Q: The target is a zinc-ribbon domain-containing protein from Bacillota: STFGVGSTHCPVCANKSRSKKQSMTTEEFKERINSLPNGDEFELLSEYKGYRKKVTFKHKKCGTIWKATPASFFTSKHRCPNCAIVALRKK

The starting antibody Fv, with its heavy (HC) and light (LC) chains each numbered sequentially, is: VH: QVQLVESGGGVVQPGRSLRLSCAASGFTFSSYFMHWVRQAPGKGLEWVAVISYDGEYISYIESVKGRFTISRDNSKNTLYLQMNSLRVEDTAVYYCALQRWDGDRIYWNWGQGTLVTVSS VL: DVVMTQSPLSLAVTLGQPASISCRSTQSELYKDFVPLLNWFQQRPGQSPRRLIYKASTRDSGVPDRFSGSESGTDFTLKISRVEAEDVGLYYCMQILGFLATFGQGTKVEIK

Structure prediction before any mutation:
């Protein structure tokens, strides 16, 4: 009979994907920020150390500096917490 | 060199108006938030207002809301403070100010201030 | 809303002795993720304020090394290791959170 096909769940492949995501360089992360529609408004002030590790962001337009995980940054509506506060308040 | 020169101060009666100006040079004015800060005689420093580089965000200390208006003209590199319905407690030296970044260095620049005296 | 509380409000120091001034910021859920930009200013009699320290602990250009700043959470401290006659004046902390700038009440430093 035919030899069965090897496992479709490659532990090395899964570890490599997770490792690459965790080992993404700070420069690669900056490029990902810059690909956003308004990405040029944001500056990274600390080293990228993982998608769920807090980094320091600056919003150039308002000058705010804050800490957030990359995960939170990419999913937030306003990205910058000061702009979120301003949006809640009328001038 | 960064220069900020305030003008328009003077002596006025309560209820009157004054317009302060701040002429800016030595930096790209249109790239920075600008602030007004004041100091009453014998008193501490008090932040008054801020305006974003494009004028879209403006905020004031509660005691001046509705009476003072901050504005800017980026084509003239000038910051303004229109002060209406002046009160004796508005008596102070008024400074324009900004915070600038150059890499890791942060600069904070003041003008020399302009004196506003509100008295009868 | 954020308040800066500065203490002491007045300080008399013997020449050559150390001085310490503190500021405490209100803890605010609204600003919990902000990185505060904490400044210390000196105002000598009859002069405009001059910045001594920014980012809580970085001395501004031309500021003597007897001035140092530190932070712990929302508590900030300015230290003068050995007070000199030229250090007489008012000292202010100022915290920036986004657009929000808040001054402490000031501390008058005198030589006794």
């Amino acid at each position: 009979s035919t030899f069965g096909v090897g496992s479709t769940h490659c532990p090395v492949c899964a570890n490599k994907s997770r490792s690459k995501k965790q080992s993404m360089t700070t420069e690669e992360f900056k490029e990902r920020i810059n690909s956003l529609p308004n990405g040029d408004e944001f500056e990274l002030l600390s080293e990228y150390k993982g998608y769920r590790k807090k980094v320091t962001f600056k919003h150039k337009k308002c000058g705010t500096i804050w800490k957030a995980t990359p995960a939170s940054f990419f999913t937030s509506k306003h990205r910058c917490p000061n702009c979120a506060i301003v949006a809640l308040r009328k001038k | 060199q960064v220069q900020l020169v305030e003008s328009g101060g003077g002596v006025v009666q309560p209820g009157r108006s004054l317009r302060l100006s701040c002429a800016a040079s030595g930096f790209t004015f249109s790239s920075y938030f600008m602030h007004w800060v004041r100091q009453a005689p014998g008193k501490g420093l008090e932040w008054v207002a801020v305006i974003s580089y494009d004028g879209e965000y403006i905020s004031y200390i509660e005691s001046v809301k509705g009476r003072f208006t901050i504005s800017r003209d980026n084509s003239k590199n000038t910051l303004y403070l229109q002060m209406n319905s002046l009160r004796v407690e508005d008596t102070a030296v008024y400074y324009c100010a900004l915070q600038r970044w150059d890499g890791d260095r942060i600069y904070w620049n003041w003008g020399q201030g302009t004196l506003v005296t509100v008295s009868s | 809303d954020v308040v800066m509380t500065q203490s002491p409000l007045s300080l008399a120091v013997t020449l050559g002795q150390p001085a310490s001034i503190s500021c405490r910021s209100t803890q605010s859920e609204l600003y919990k993720d902000f990185v505060p930009l904490l400044n210390w200013f000196q105002q000598r009699p009859g002069q405009s304020p001059r910045r001594l320290i920014y980012k809580a602990s970085t001395r501004d250009s031309g500021v003597p090394d007897r001035f140092s700043g530190s932070e712990s959470g929302t508590d900030f401290t300015l230290k003068i290791s050995r007070v000199e006659a030229e250090d007489v004046g008012l000292y202010y902390c100022m915290q920036i959170l986004g657009f929000l700038a808040t001054f402490g009440q000031g501390t008058k430093v005198e030589i006794k």

A: All structures and binding effects here are computational predictions, with no experimental measurements behind them.

Q: The first round is LC L37I. The leucine rests against target I65. What does its isomer do?

A: Predicted binding is much weaker. Isoleucine still meets target I65, so the contacts don't explain the loss. The starting design remains the current lead.

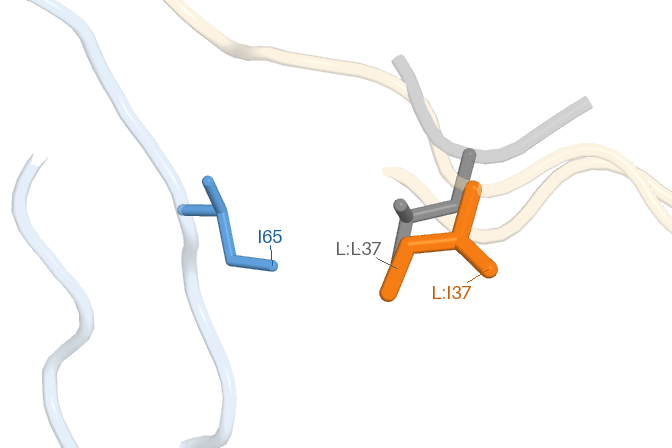
LC L37I beside target I65, with the old side chain gray, the new one orange and target residues blue. In every panel, a dashed line is a polar contact in that particular model; the discussion ignores those that don't recur across predictions.

Q: What about LC F34A? That ring lies against target T64, P81, N82 and I85.

A: It is expected to hurt badly, and no reliable binding arrangement emerges. A methyl group probably cannot cover the surface that the ring does.

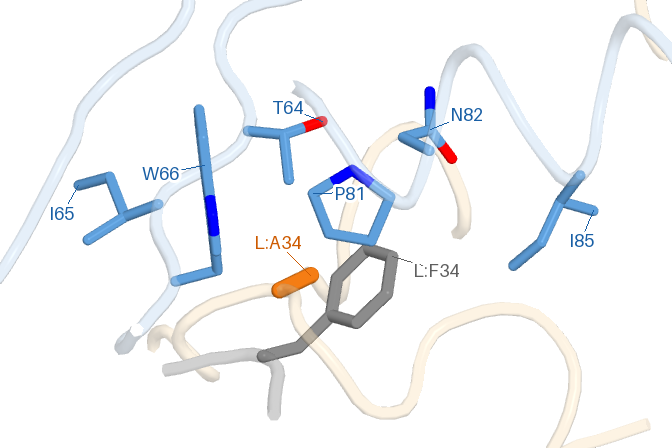
LC F34A with target T64, P81, N82 and I85.

Q: HC F33 contacts target C62. How does adding a hydroxyl, in HC F33Y, fare?

A: It is predicted to strengthen binding and joins the current lead. The tyrosine leaves target C62 and only grazes N82 and V86. LC F99 gains a backbone hydrogen bond to target N82, while LC L37 loses its packing against target I65. The benefit may come from this rearrangement.

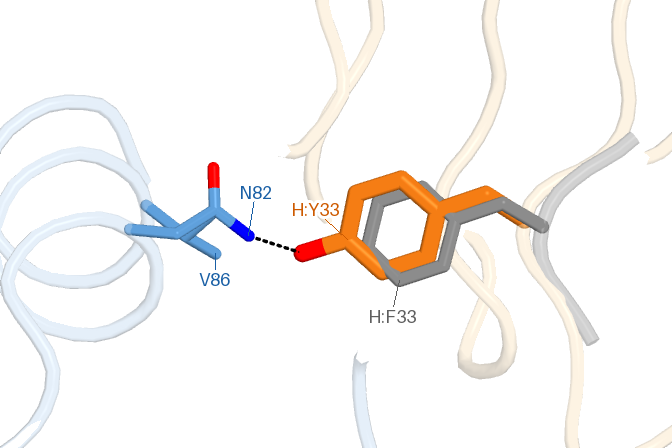
HC F33Y with target N82 and V86.

Q: LC G98 just brushes target T64 and N82. What happens with LC G98A?

A: A large predicted loss. Alanine lightly touches target N82 and I85, and HC Y57 and LC Y31 gain hydrogen bonds to target R89, but LC F99 loses its backbone bond to target N82. The added methyl may shift the loop.

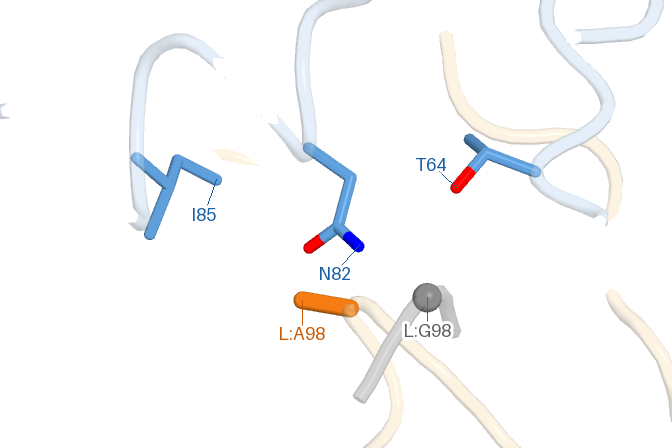
LC G98A near target T64, N82 and I85.

Q: Next come HC Y33H, HC D102E and LC F99Y together. HC Y33 grazes target N82 and V86, and HC D102 has no stable contact. LC F99 lies against target N82, I85 and V86, with that backbone bond.

A: The combination is predicted to be advantageous, and all three substitutions enter the current lead. LC Y99 keeps the bond and packs against target C62, N82 and V86. HC H33 skims target C62, HC E102 finds no lasting partner, and HC W101 loses packing against target G63. The tyrosine's reach toward the cysteine may matter, but no substitution can be credited alone.

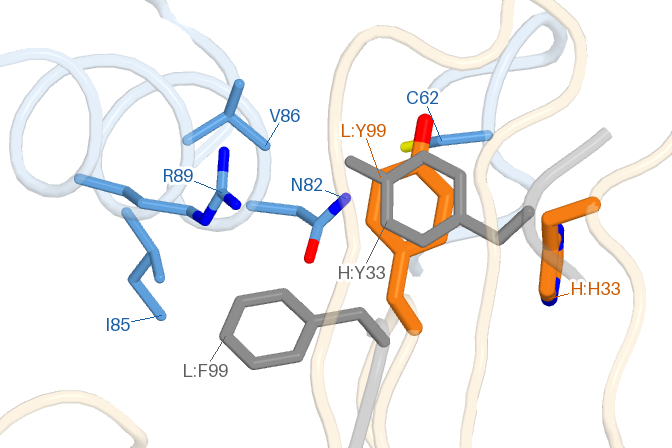
LC F99Y and HC Y33H with target C62, N82, I85 and V86.

Q: How about LC F34R, replacing the ring that covers target T64, P81, N82 and I85?

A: It is predicted to be very damaging, leaving no dependable pose. A flexible, charged side chain probably suits the nonpolar proline and isoleucine surfaces poorly.

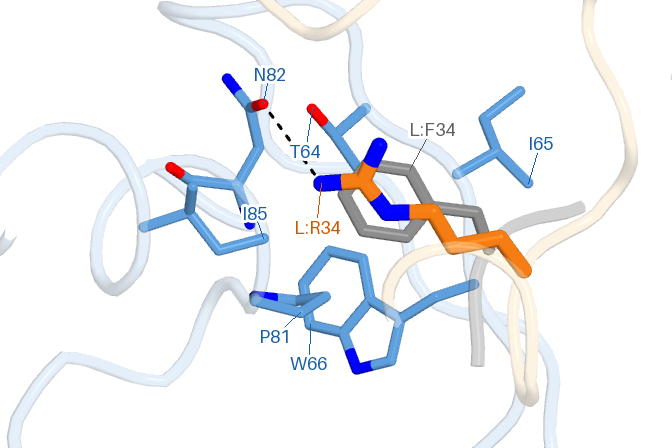
LC F34R with target T64, P81, N82 and I85.

Q: And LC F34Y, on that same patch?

A: Predicted binding is far weaker. Tyrosine keeps the packing and hydrogen-bonds to target N82, including its backbone. HC E56 also gains a salt bridge with target K90, and LC L37 settles against target I65. However, LC Y99 loses its backbone bond to target N82. Accommodating the hydroxyl may cost more than the new contacts repay.

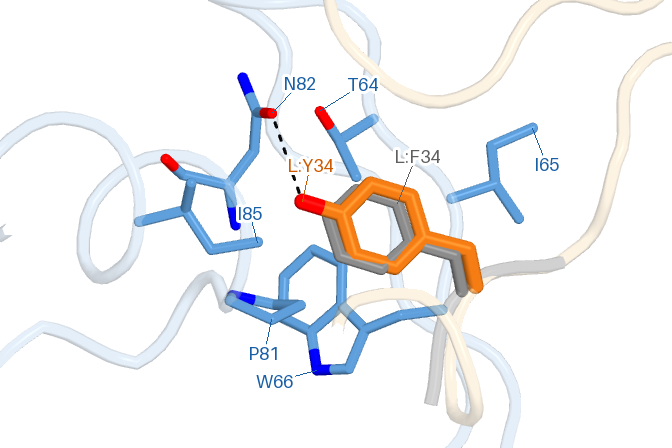
LC F34Y with target T64, P81, N82 and I85.

Q: This round combines HC Y57I, HC I58W and LC V35F. HC Y57 rests on target V86, while HC I58 has no regular partner. LC V35 lies along target I65, W66 and K67, bonding backbone to backbone with I65.

A: Together they are expected to hurt greatly, and the complex cannot be modelled confidently. Phenylalanine might crowd the backbone pairing, though either HC substitution could contribute.

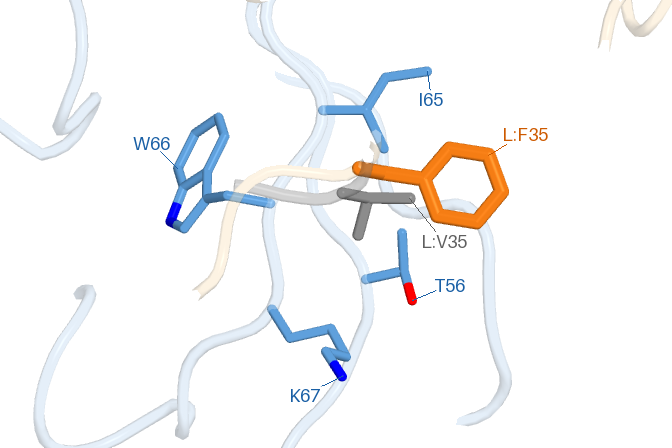
LC V35F with target T56, I65, W66 and K67.

Q: What does LC G98D do, where glycine skims target T64 and N82?

A: It is predicted to weaken binding sharply, with no convincing pose. Since alanine also fares poorly, added bulk or lost backbone freedom seems a likelier cause than charge alone.

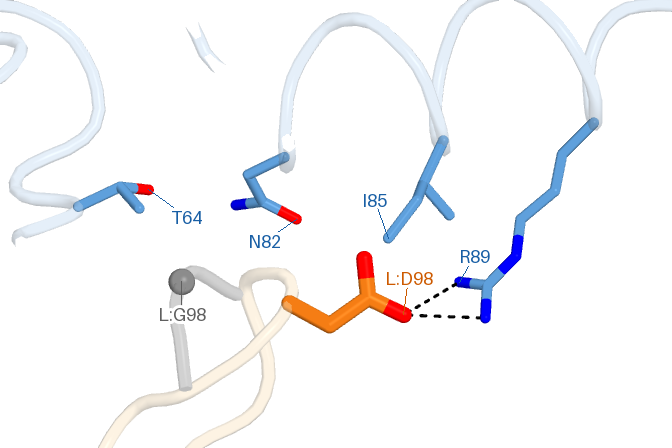
LC G98D near target T64, N82, I85 and R89.

Q: What of HC Y53I with LC F34Y and LC L37R? HC Y53 packs against and hydrogen-bonds to target K61, LC F34 covers the patch around target P81, and LC L37 grazes target G63 and I65.

A: The predicted loss is large, and the binding geometry is uncertain. LC F34Y is already unfavorable alone, and removing the tyrosine beside target K61 may add to that.

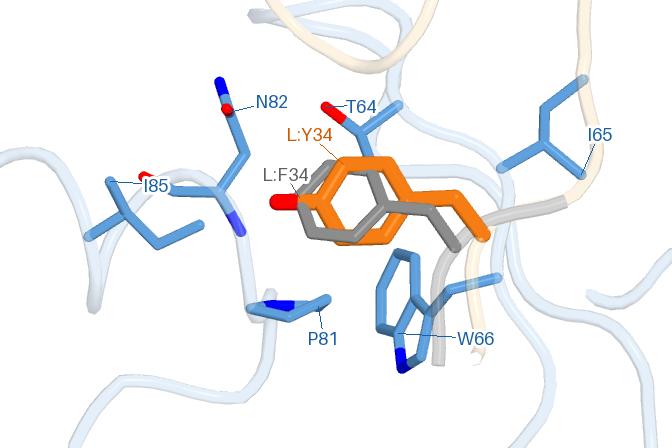
LC F34Y with target T64, P81, N82 and I85.

Q: Now take HC E56D, LC F34Y and LC G98H. HC E56 has no persistent contact, while both LC residues adjoin target T64 and N82, the glycine only lightly.

A: This set is predicted to be highly damaging. No trustworthy pose results. Both LC positions are sensitive to single substitutions, so they are the likelier causes.

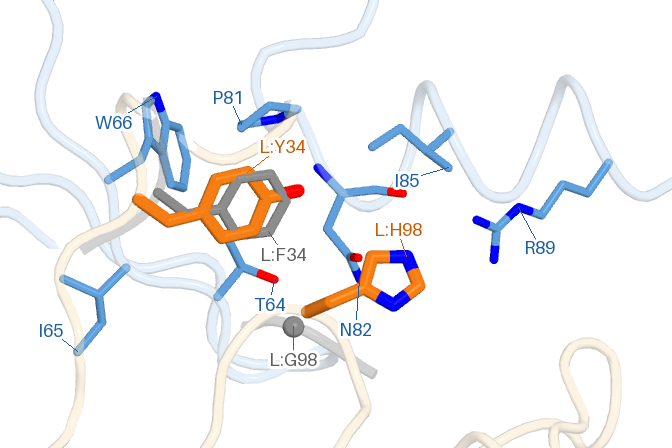
LC F34Y and LC G98H with target T64, P81, N82 and I85.

Q: How do LC Y31M, LC V35Y and LC Y99M fare? LC Y31 leans on target I85, LC V35 follows the target strand from I65 to K67, and LC Y99 meets target C62, N82 and V86.

A: Predicted binding is much weaker, without a well-defined complex. Losing two rings beside the target helix, adding bulk at the strand, or both could be responsible.

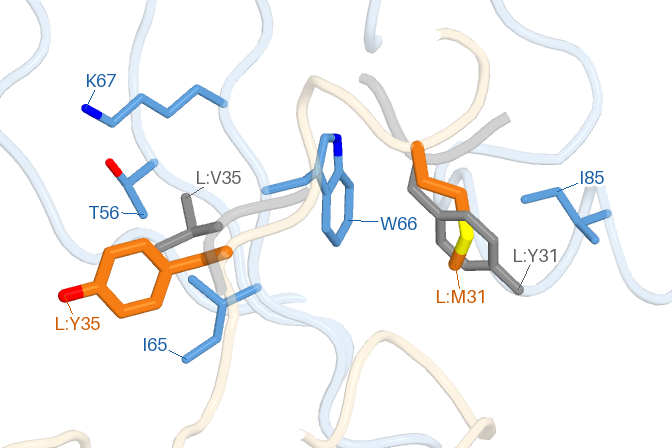
LC V35Y and LC Y31M with target I65, W66, K67 and I85.

Q: Next are HC Q99H, LC D33V and LC Y99H. HC Q99 makes no consistent contact, and LC D33 pairs its backbone with that of target K67. LC Y99 spans target C62, N82 and V86.

A: They are expected to hurt substantially. HC H99 remains unengaged, LC V33 keeps the backbone bond and reaches target P81, and HC H33 now packs against target C62. LC H99 hydrogen-bonds to target N82 but lacks the tyrosine's packing, which may be the main cost.

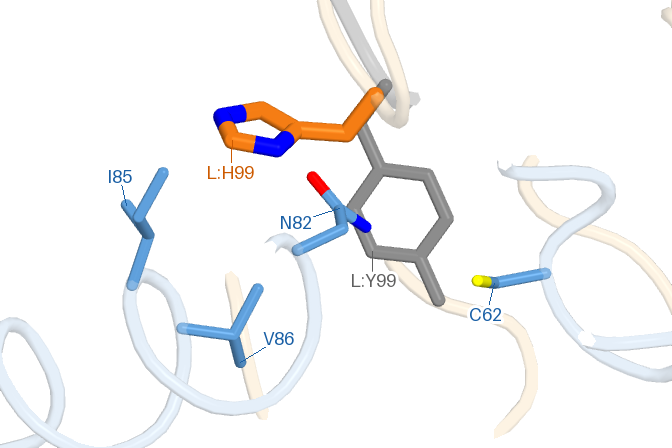
LC Y99H with target C62, N82, I85 and V86.

Q: What about HC Y53D, HC W108F and LC G98L? HC Y53 engages target K61, HC W108 has no stable target partner, and LC G98 brushes target T64 and N82.

A: A large predicted loss, with no reliable placement on the target. Leucine may not fit where glycine sits, and aspartate, despite its complementary charge, may not replace a ring lying against lysine.

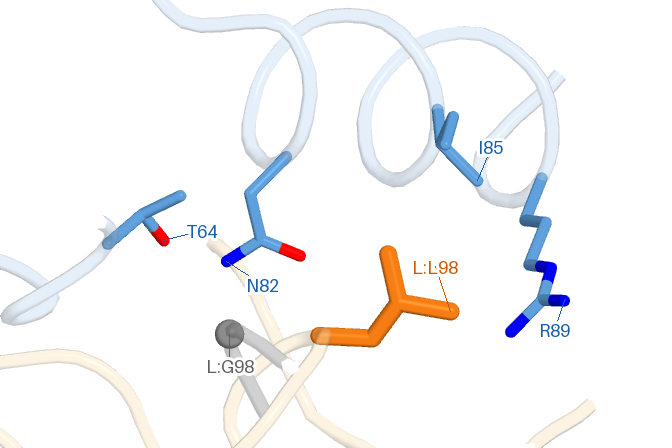
LC G98L near target T64, N82, I85 and R89.

Q: LC F34M puts methionine where the ring meets target T64, P81, N82 and I85. What follows?

A: It is predicted to weaken binding greatly. Methionine keeps the other contacts but loses target I85. Being nonpolar is apparently not enough, and the ring's flat, rigid shape probably matters too.

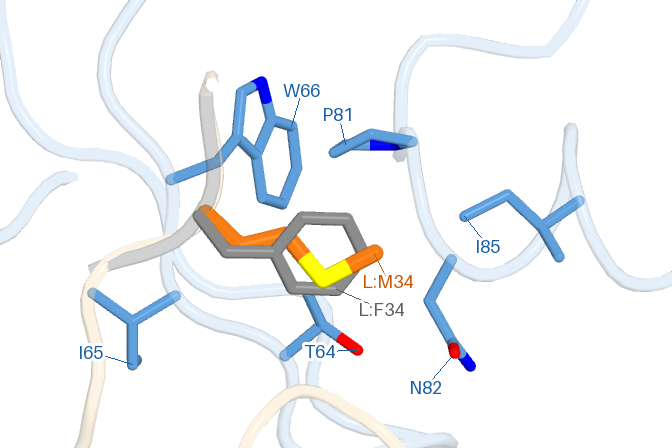
LC F34M with target T64, P81, N82 and I85.

Q: Consider HC W101S, LC D33N and LC Y99L. HC W101 lies against target K58 and I65, LC D33 bonds to the backbone of target K67, and LC Y99 covers target C62, N82 and V86.

A: Predicted binding is far weaker. HC S101 hydrogen-bonds to target K58, and LC N33 keeps its backbone bond while adding a hydrogen bond to target K54. HC H33 and LC L37 gain packing against target C62 and I65, respectively, but LC L99 only skims target N82 and V86. These additions probably cannot offset the loss of two broad aromatic surfaces.

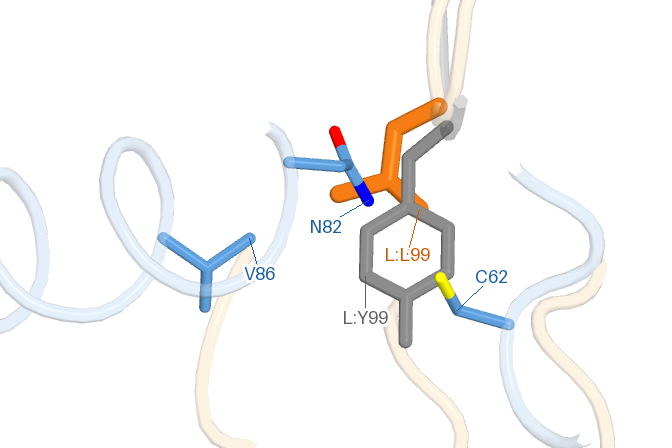
LC Y99L with target C62, N82 and V86.

Q: And HC Y57F, LC D33E and LC G98H? HC Y57 contacts target V86, LC D33 pairs with target K67, and LC G98 grazes target T64 and N82.

A: The trio is predicted to be severely damaging, and no credible pose emerges. Replacing the glycine is the likeliest cause, given the earlier rounds, although this one doesn't isolate it.

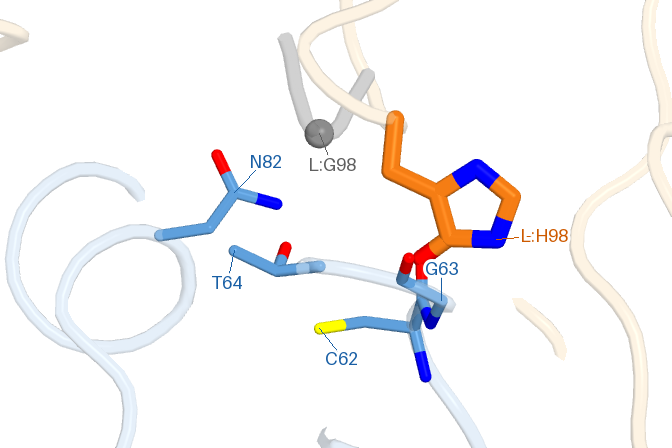
LC G98H near target C62, G63, T64 and N82.

Q: Which design is best overall?

A: The lead from round five, carrying HC F33H, HC D102E and LC F99Y relative to the start. Its predicted binding is much stronger than the starting design's, and its interface is confidently modelled, although HC D104 sits near the like-charged target E43.

Its sequence is: VH: QVQLVESGGGVVQPGRSLRLSCAASGFTFSSYHMHWVRQAPGKGLEWVAVISYDGEYISYIESVKGRFTISRDNSKNTLYLQMNSLRVEDTAVYYCALQRWEGDRIYWNWGQGTLVTVSS VL: DVVMTQSPLSLAVTLGQPASISCRSTQSELYKDFVPLLNWFQQRPGQSPRRLIYKASTRDSGVPDRFSGSESGTDFTLKISRVEAEDVGLYYCMQILGYLATFGQGTKVEIK

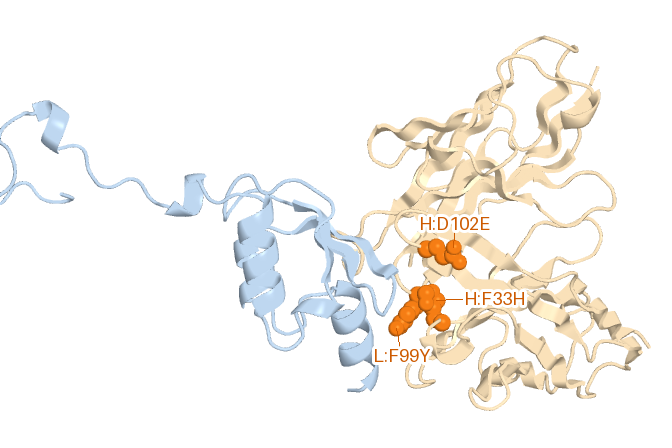
The final complex, with the target pale blue, the binder pale orange and side chains that differ from the start as orange spheres.

Q: What does this target want from a binder?

A: The predictions favor backbone pairing along its strand, flanked by aromatic packing. LC D33 and LC V35 pair with target K67 and I65. LC F34 covers target T64, P81, N82 and I85, where phenylalanine outperforms alanine, arginine, methionine and even tyrosine. LC position 98 favors glycine, and LC position 99 favors tyrosine or phenylalanine, ideally with a backbone bond to target N82.

Other rings complete the modelled interface: HC Y53 on target K61, HC Y57 on target V86, HC W101 on target K58 and I65, and LC Y31 on target I85. These change only in combinations, so their individual importance is less certain.

The predictions argue against any side chain at LC 98, isoleucine at LC 37 and, more tentatively, large rings at LC 35. They also discourage adding hydrogen bonds at the expense of aromatic packing or the backbone bond to target N82.